The target is a domain of the cation-independent mannose-6-phosphate receptor (UniProt P08169).

Target sequence: LLCGVSDGKQRFDLSALARHSELEQNWEAVDGSQREAEKKHFFINICHRVLQTGQARGCPEDAAVCAVDKNGSKNLGRFISSPTREKGNIQLSYSDGDECGGGQKIITNITLMCKPGDLESAPVLTTSRADGCFYEFEWRTAAACVL

Starting antibody Fv, with each chain numbered sequentially: VH: QVQLVQSGAEVKKPGASVKVSCKAFGYTFQDYYMHWVRQAPGQGLEWVGWIQPNKGGTMYAQKFQGRVTMTRDTSISTAYMELSRLRSDDTAVYYCAREPWGSYGFFDSWGQGTMVTVSS VL: DIQMTQSPSSVSASVGDRVTIACQASQYIRNSLNWYQQRPGKAPQLLIYAASSLQSGVPSRFSGSGSGTDFTLTINSLQPEDFATYYCQQGWKIPYTFGGGTKLEIK

Co-folded model of the target and the binder:
């Protein structure tokens, strides 16, 4: 698996966003559309499983995105595919998450958009499908800029 | 007032099973993880596992995997821990303890403990 | 697993003394370190969570400090009810683990 993509002319490398050490922290997002007590917290890593520490300590071992709420934690997808180019952006598709009904497993897509000079931004939840089987995040970051 | 009330002391023979209950009062049972922690006589504390009461998801310490089952009945705000194939070194006080979800992994209320004695 | 090492294992002190108890984690746990008091024959009671936050109803003579791997519980001006065993516990990573305890005895 690669943590980047090349189209033969341009090269992209997301490795700066990967968190490998327990001294680091997972990337985080919150579903702010619900009351504070009901909020779902998302722990996200790039090209790596989430770190099972702190508030993510109960996350499944192989999740690359994990949701945590009062009901427990869920695997929202694993890093098993390399990033791709999508409409001028970079897409990570994390698949083979927890079962979510009808034999389906949860899939999470992260769209990374170039924002020069910004490595401190965070992913933002843009889609949470009502059946619980699909999530989308957008992320404006310098890491998504051409090398 | 938050209170966790556990079932009474148990004496068991090696190879038997024990099921300890923990009834919660004074809070919304489903909003907290329920943990089990044991303490052998004169010894320190050892984490056994947790149950998330809302959906019933569990996590166990590896040494208990395959021997412990944690369940709950939300209609009566009660958690259970069952330990099978008991050995003499399972003799301990077993505590239930609650943890606020989303917290930094602390136990803000404990049951009074249940002594489980395993002897031949 | 994260090993928690407490020191000292016991300490003798007088009412009015200041006591410090150390707890060291075998790996980084940020501030996910909690302190409990256990009186003989009783369940543990939470004193300090998140390294330094005082639990409701706990006297201000108790304080905690530290981050990363090295943590300290301090008891200022000991009272008769403080003679008990103290445990640290990490909540950073499953399985949760406890220190071996520090027994605080009257001198």
């Amino acid at each position: 698996l690669l943590c980047g993509v090349s189209d033969g002319k341009q090269r992209f490398d997301l490795s700066a966003l990967a968190r490998h050490s327990e001294l680091e922290q997972n990337w985080e997002a919150v579903d702010g559309s619900q009351r504070e007590a009901e909020k779902k917290h998302f722990f996200i890593n790039i090209c790596h499983r989430v770190l099972q520490t702190g508030q993510a300590r109960g996350c499944p071992e192989d999740a690359a995105v994990c949701a945590v709420d009062k009901n427990g934690s869920k695997n929202l997808g694993r890093f098993i595919s390399s990033p791709t180019r999508e409409k001028g952006n970079i897409q990570l598709s994390y698949s083979d998450g927890d079962e979510c009904g009808g034999g389906q497993k949860i899939i999470t897509n992260i769209t990374l958009m170039c924002k020069p000079g910004d490595l401190e931004s965070a992913p933002v939840l843009t889609t949470s499908r009502a059946d619980g089987c699909f999530y989308e995040f957008e992320w404006r970051t310098a890491a998504a800029c051409v090398l | 007032q938050v209170q966790l009330v556990q079932s009474g002391a148990e004496v068991k023979k090696p190879g038997a099973s024990v099921k300890v209950s923990c009834k919660a009062f004074g809070y919304t049972f489903q909003d907290y993880y329920m943990h089990w922690v044991r303490q052998a006589p004169g010894q320190g504390l050892e984490w056994v596992g947790w149950i998330q009461p809302n959906k019933g998801g569990t996590m166990y310490a590896q040494k208990f995997q395959g021997r412990v089952t944690m369940t709950r009945d939300t209609s009566i705000s009660t958690a259970y821990m069952e330990l099978s194939r008991l050995r003499s070194d399972d003799t301990a006080v077993y505590y239930c303890a609650r943890e606020p979800w989303g917290s930094y992994g602390f136990f803000d209320s404990w049951g009074q403990g249940t002594m489980v004695t395993v002897s031949s | 697993d994260i090993q928690m090492t407490q020191s000292p294992s016991s300490v003798s002190a007088s009412v009015g003394d200041r006591v410090t108890i150390a707890c060291q984690a075998s790996q980084y746990i940020r501030n996910s370190l909690n302190w409990y008091q256990q009186r003989p024959g009783k369940a543990p009671q939470l004193l300090i969570y998140a390294a330094s936050s005082l639990q409701s109803g706990v006297p201000s003579r108790f304080s905690g400090s530290g981050s990363g791997t090295d943590f300290t519980l301090t008891i200022n001006s000991l009272q008769p009810e403080d003679f008990a065993t103290y445990y640290c516990q990490q909540g950073w990573k499953i399985p949760y683990t406890f220190g071996g305890g520090t027994k605080l005895e009257i001198k």

All structures and outcomes here are computed rather than measured, so read them as likely but unverified predictions.

The first step makes two changes in CDR-H2: arginine in place of heavy Asn54 and histidine in place of heavy Met59. The asparagine rests against the target's Asn71 and hydrogen-bonds to it, while the methionine only grazes the target's Gly58. As for the result, the binder is predicted to end up binding far worse, and the starting design stays. The model cannot place this variant reliably. Losing the asparagine's hydrogen bond may matter, but either change could be responsible.

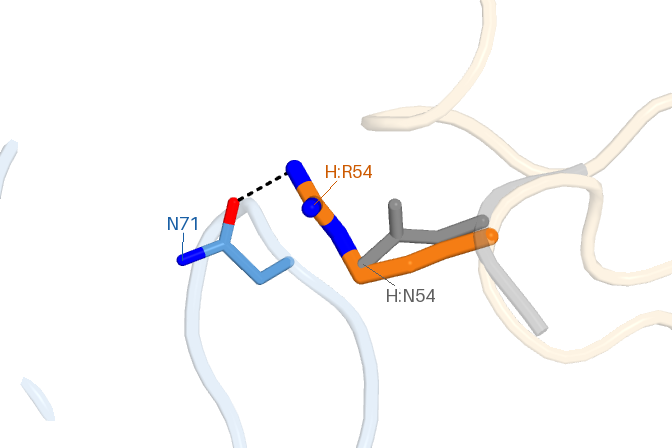
Arginine (orange) in place of heavy Asn54 (gray), with target Asn71 (blue) and the old binder overlaid on the new pose. These views use one predicted model apiece and draw its polar contacts as dashes; the description keeps to bonds found in a majority of the models.

The next step puts glutamine in place of heavy Met59 and serine in place of light Arg30, a CDR-L1 residue in marginal contact with the target's Gln25. Here's the takeaway for this pair: predicted binding deteriorates sharply, and neither change is kept. Again there is no dependable structure to inspect, and the two effects cannot be separated.

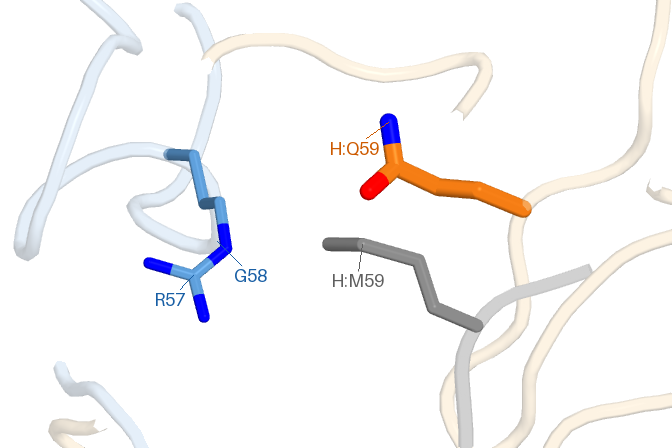
Glutamine in place of heavy Met59, with target Arg57 and Gly58.

Over in CDR-L3, tyrosine goes in place of light Trp92. The tryptophan lies against the target's Thr53 and Gly54 and shares a backbone-to-backbone hydrogen bond with that glycine. When tyrosine is introduced into the starting design, modelled binding is greatly weakened, so the tryptophan stays. The variant's position on the target is uncertain, but a plausible reading is that tyrosine's single ring cannot cover this loop as the broader indole does.

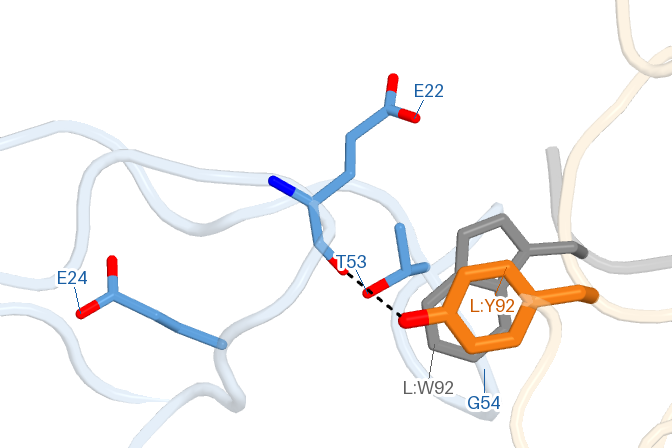
Tyrosine in place of light Trp92, with target Glu22, Glu24, Thr53 and Gly54.

Another paired step puts threonine in place of heavy Gln30, in CDR-H1, and arginine in place of heavy Met59. The old residues just brush the target's Lys70 and Gly58, respectively. Introduced into the binder, the pair gives an improved predicted affinity, and this becomes the best design so far.

The threonine hardly engages the target either. The arginine, however, settles against target Gly58 and hydrogen-bonds to the backbone of both Gly58 and Cys59, a job that suits a long side chain tipped with donors. Elsewhere, light Gly91 loses its backbone bond to target Arg57. It is tempting to credit the arginine, but this step does not isolate it.

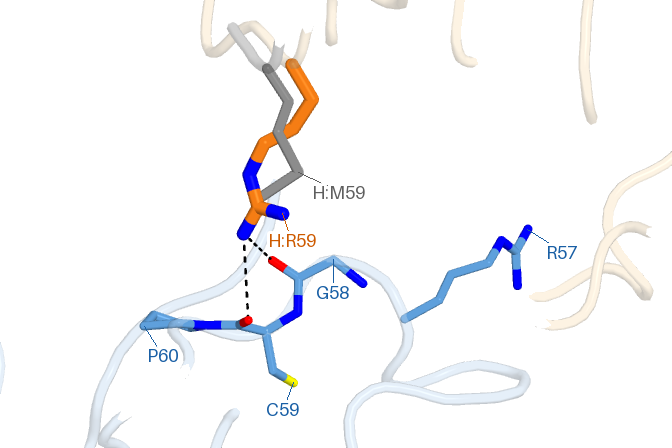
Arginine in place of heavy Met59, with target Arg57, Gly58, Cys59 and Pro60.

Next comes tyrosine in place of heavy Arg59, the residue now bonded to that stretch of target backbone. In the model, the tyrosine variant looks like a far worse binder than the best design so far, and it is dropped. No trustworthy pose emerges. Perhaps a rigid ring fits poorly where the flexible chains of methionine and arginine can adapt.

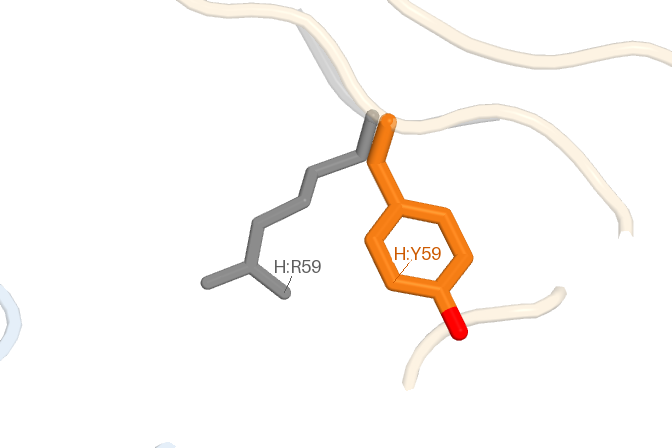
Tyrosine in place of heavy Arg59, with the old binder overlaid on the new pose.

Back in CDR-L1, tyrosine goes in place of light Ser32, which has no lasting contact with the target. As for this change, the binder ends up with far better predicted binding, and the tyrosine is carried forward.

Its ring lies against the target's Gly54, and it hydrogen-bonds to the target's Gln55. The backbone of heavy Ser103 also bonds to Gln55, and light Gly91 regains its bond to target Arg57. Heavy Trp101 loses contact with target His41, and light Arg30 loses a hydrogen bond to target Gln25. The likely gain is reach: tyrosine spans a gap that serine cannot, and glycine's exposed backbone makes a good resting place for a flat ring.

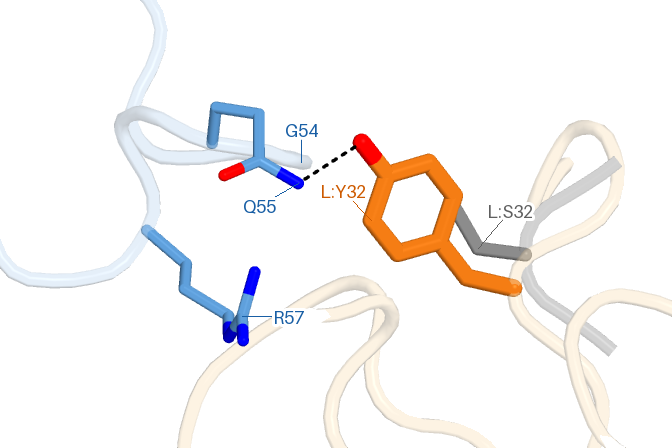
Tyrosine in place of light Ser32, with target Gly54, Gln55 and Arg57.

In the same loop, the next step puts tyrosine in place of light Gln27, which only skims the target's Glu22. The takeaway here is that computed binding holds steady, and the glutamine stays. The ring does lean on Glu22, but extra contact at this edge of the interface seems to be worth little.

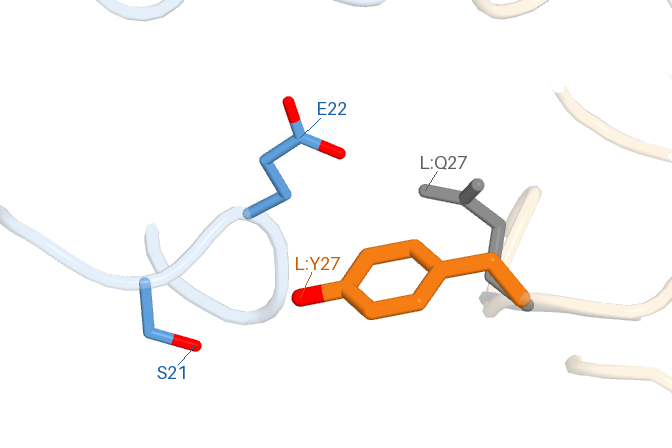
Tyrosine in place of light Gln27, with target Ser21 and Glu22.

In CDR-H3, threonine goes in place of heavy Gly102, whose backbone hydrogen-bonds to the target's Gln55. When this change enters the best design so far, predicted binding is slightly weakened, so it is set aside. A side-chain bond to Gln55 replaces the backbone one. Heavy Gln52 and Asn54 gain contacts along the target's Lys70 to Gly72 loop, while light Lys93 stops packing against target Glu22. These trades do not clearly explain the small loss.

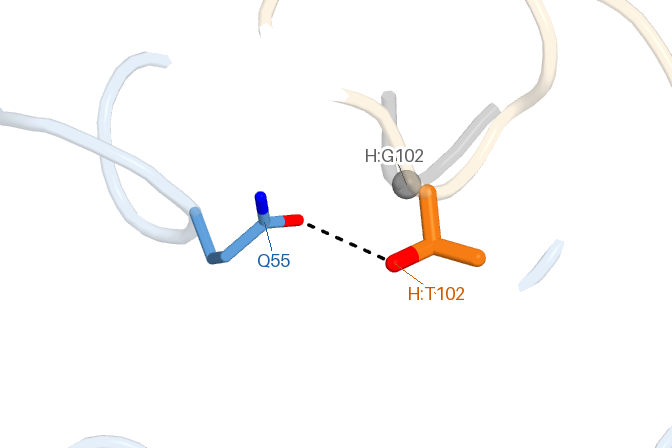
Threonine in place of heavy Gly102, with target Gln55.

The following step tries tyrosine in place of heavy Gly102, again starting from that backbone bond to target Gln55. Introduced into the binder, tyrosine gives an affinity that is expected to be better, and it joins the best design so far.

The ring packs against the target's His41 and Gln55, and the residue hydrogen-bonds to the target's Glu28. Next door, heavy Trp101 picks up target His41 and Val68, and heavy Asn54 bonds to the backbone of target Lys70. Tyrosine probably reaches a surface that glycine and the short, branched threonine leave uncovered.

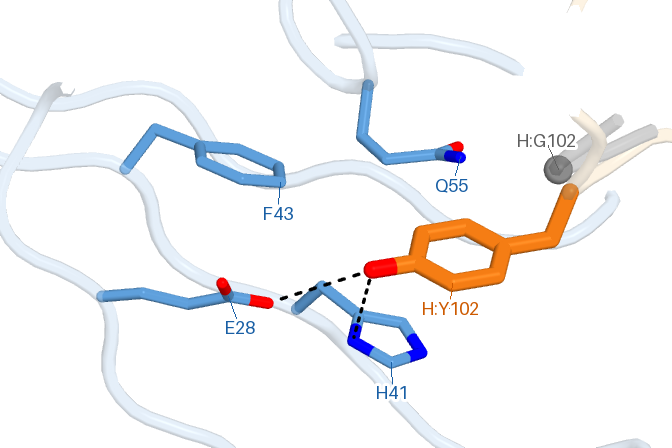
Tyrosine in place of heavy Gly102, with target Glu28, His41, Phe43 and Gln55.

Returning to CDR-L3, asparagine goes in place of light Gly91, which holds the target's Arg57 through a backbone hydrogen bond. The asparagine variant is predicted to be a worse binder than the best design so far and is not kept. The backbone bond survives, and heavy Trp101 and Tyr102 gain some packing. However, light Tyr32 and heavy Ser103 both lose their bonds to target Gln55, and heavy Tyr102 loses its bond to target Glu28. The added side chain may be crowding its neighbours.

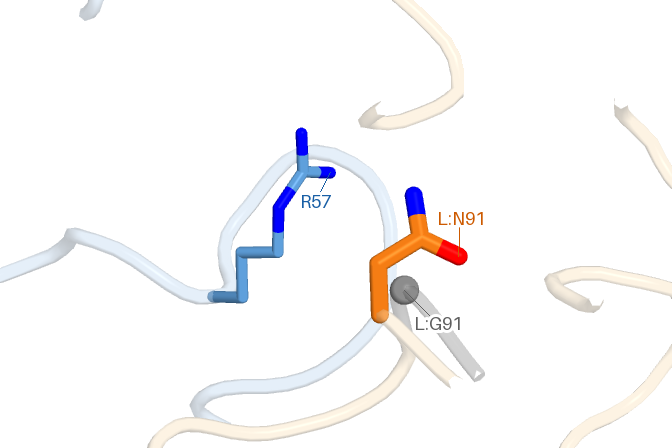
Asparagine in place of light Gly91, with target Arg57.

Now valine goes in place of light Gln27, with its glancing contact to the target's Glu22. As for valine, the binder is computed to bind about as well as before, and the glutamine again stays. Valine makes no consistent contact with the target. Elsewhere, heavy Gln52 gains packing on target Gly72, light Ile94 loses it on target Arg57, and heavy Tyr102 lets go of target Glu28. Light position 27 appears fairly indifferent to its side chain.

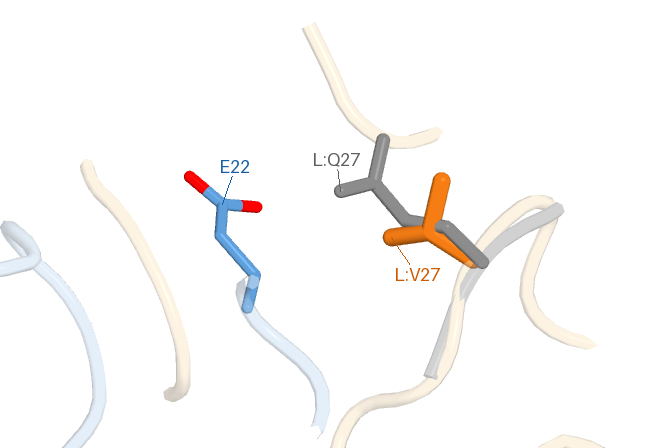
Valine in place of light Gln27, with target Glu22.

The next change is glutamate in place of light Gly91, the backbone partner of target Arg57. Here's the takeaway for glutamate: modelled binding deteriorates badly, and the change is discarded.

That happens even though glutamate keeps the backbone bond and adds a salt bridge to Arg57. The heavy chain's contacts shift: Asn54 loses contacts with target Lys70 and Asn71, and Trp101 trades target His41 for Ala37. Heavy Glu99 already pairs with Arg57, so a second acid may add little while forcing bulk and charge into a tight space.

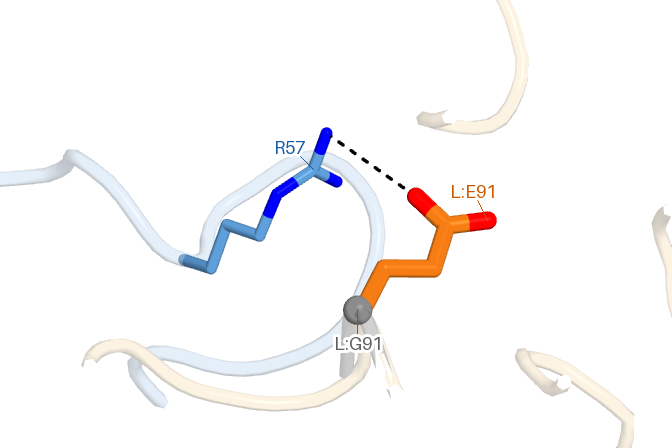
Glutamate in place of light Gly91, with target Arg57.

Serine then goes in place of light Gly91, at the same backbone contact with target Arg57. When serine is introduced into the best design so far, predicted binding is slightly improved, and the change is kept. The backbone bond remains, no new contact appears, and heavy Tyr102 loses its bond to target Glu28. The contacts do not explain the gain, though serine is presumably small enough to fit where asparagine and glutamate struggle.

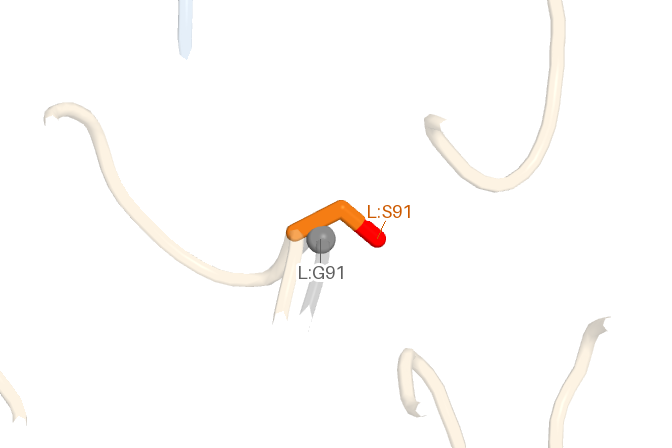
Serine in place of light Gly91.

Back in CDR-H2, methionine goes in place of heavy Arg59, which at this point hydrogen-bonds to the backbone of target Gly58. Returned to the binder, methionine gives a predicted affinity that is essentially conserved, and the arginine stays. Methionine has no stable target contact, while heavy Trp101 gains one with target Lys39. The arginine's bond therefore seems dispensable in this setting, another reason for caution about crediting it with the earlier paired gain.

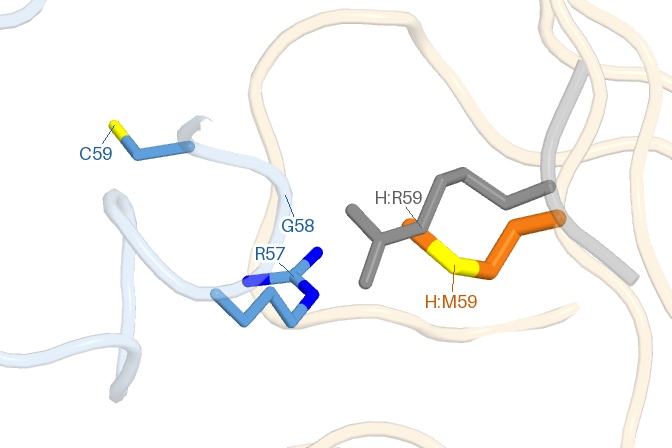
Methionine in place of heavy Arg59, with target Arg57, Gly58 and Cys59.

The best design overall carries heavy Thr30, Arg59 and Tyr102 together with light Tyr32 and Ser91. Its interface is modelled with confidence, and it is predicted to bind far better than the starting design.

Final sequence: VH: QVQLVQSGAEVKKPGASVKVSCKAFGYTFTDYYMHWVRQAPGQGLEWVGWIQPNKGGTRYAQKFQGRVTMTRDTSISTAYMELSRLRSDDTAVYYCAREPWYSYGFFDSWGQGTMVTVSS VL: DIQMTQSPSSVSASVGDRVTIACQASQYIRNYLNWYQQRPGKAPQLLIYAASSLQSGVPSRFSGSGSGTDFTLTINSLQPEDFATYYCQQSWKIPYTFGGGTKLEIK

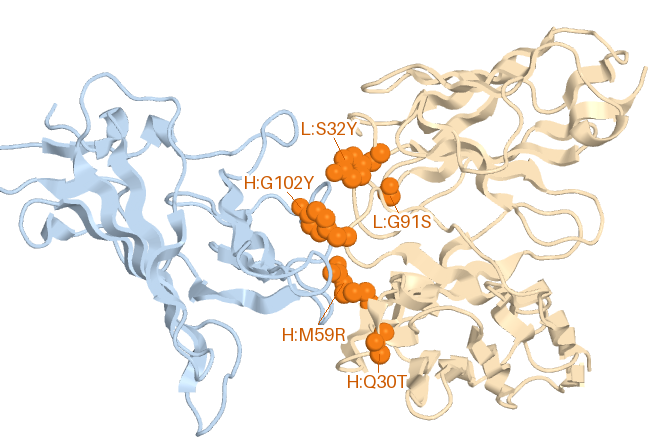
The whole final complex, with the target in pale blue, the binder in pale orange and the side chains that differ from the start as orange spheres.

So what does this target want? The predictions favor a close fit around its loop from Thr53 to Gly58. Light Trp92 and Tyr32 cover target Gly54 with aromatic rings, heavy Trp50 covers target Gly58, and light Tyr32 and the backbone of heavy Ser103 hydrogen-bond to target Gln55. The target's Arg57 takes one acidic partner, heavy Glu99, with support from light Ile94 and Tyr96.

Beside that loop, the predictions favor large aromatics at heavy 101 and 102, covering the target's His41, Phe43 and Val68. The amides of heavy Gln52 and Asn54 meet the target's Lys70 and Asn71, and light Lys93 pairs with its Glu22, though none of these is tested alone.

Light 91 does best small, as serine or glycine. Heavy 59 accepts the long, flexible arginine or methionine, and light 27 tolerates everything tried. The predictions argue against shrinking light Trp92 to tyrosine, putting tyrosine at heavy 59, or placing a larger side chain at light 91, even one that offers a salt bridge.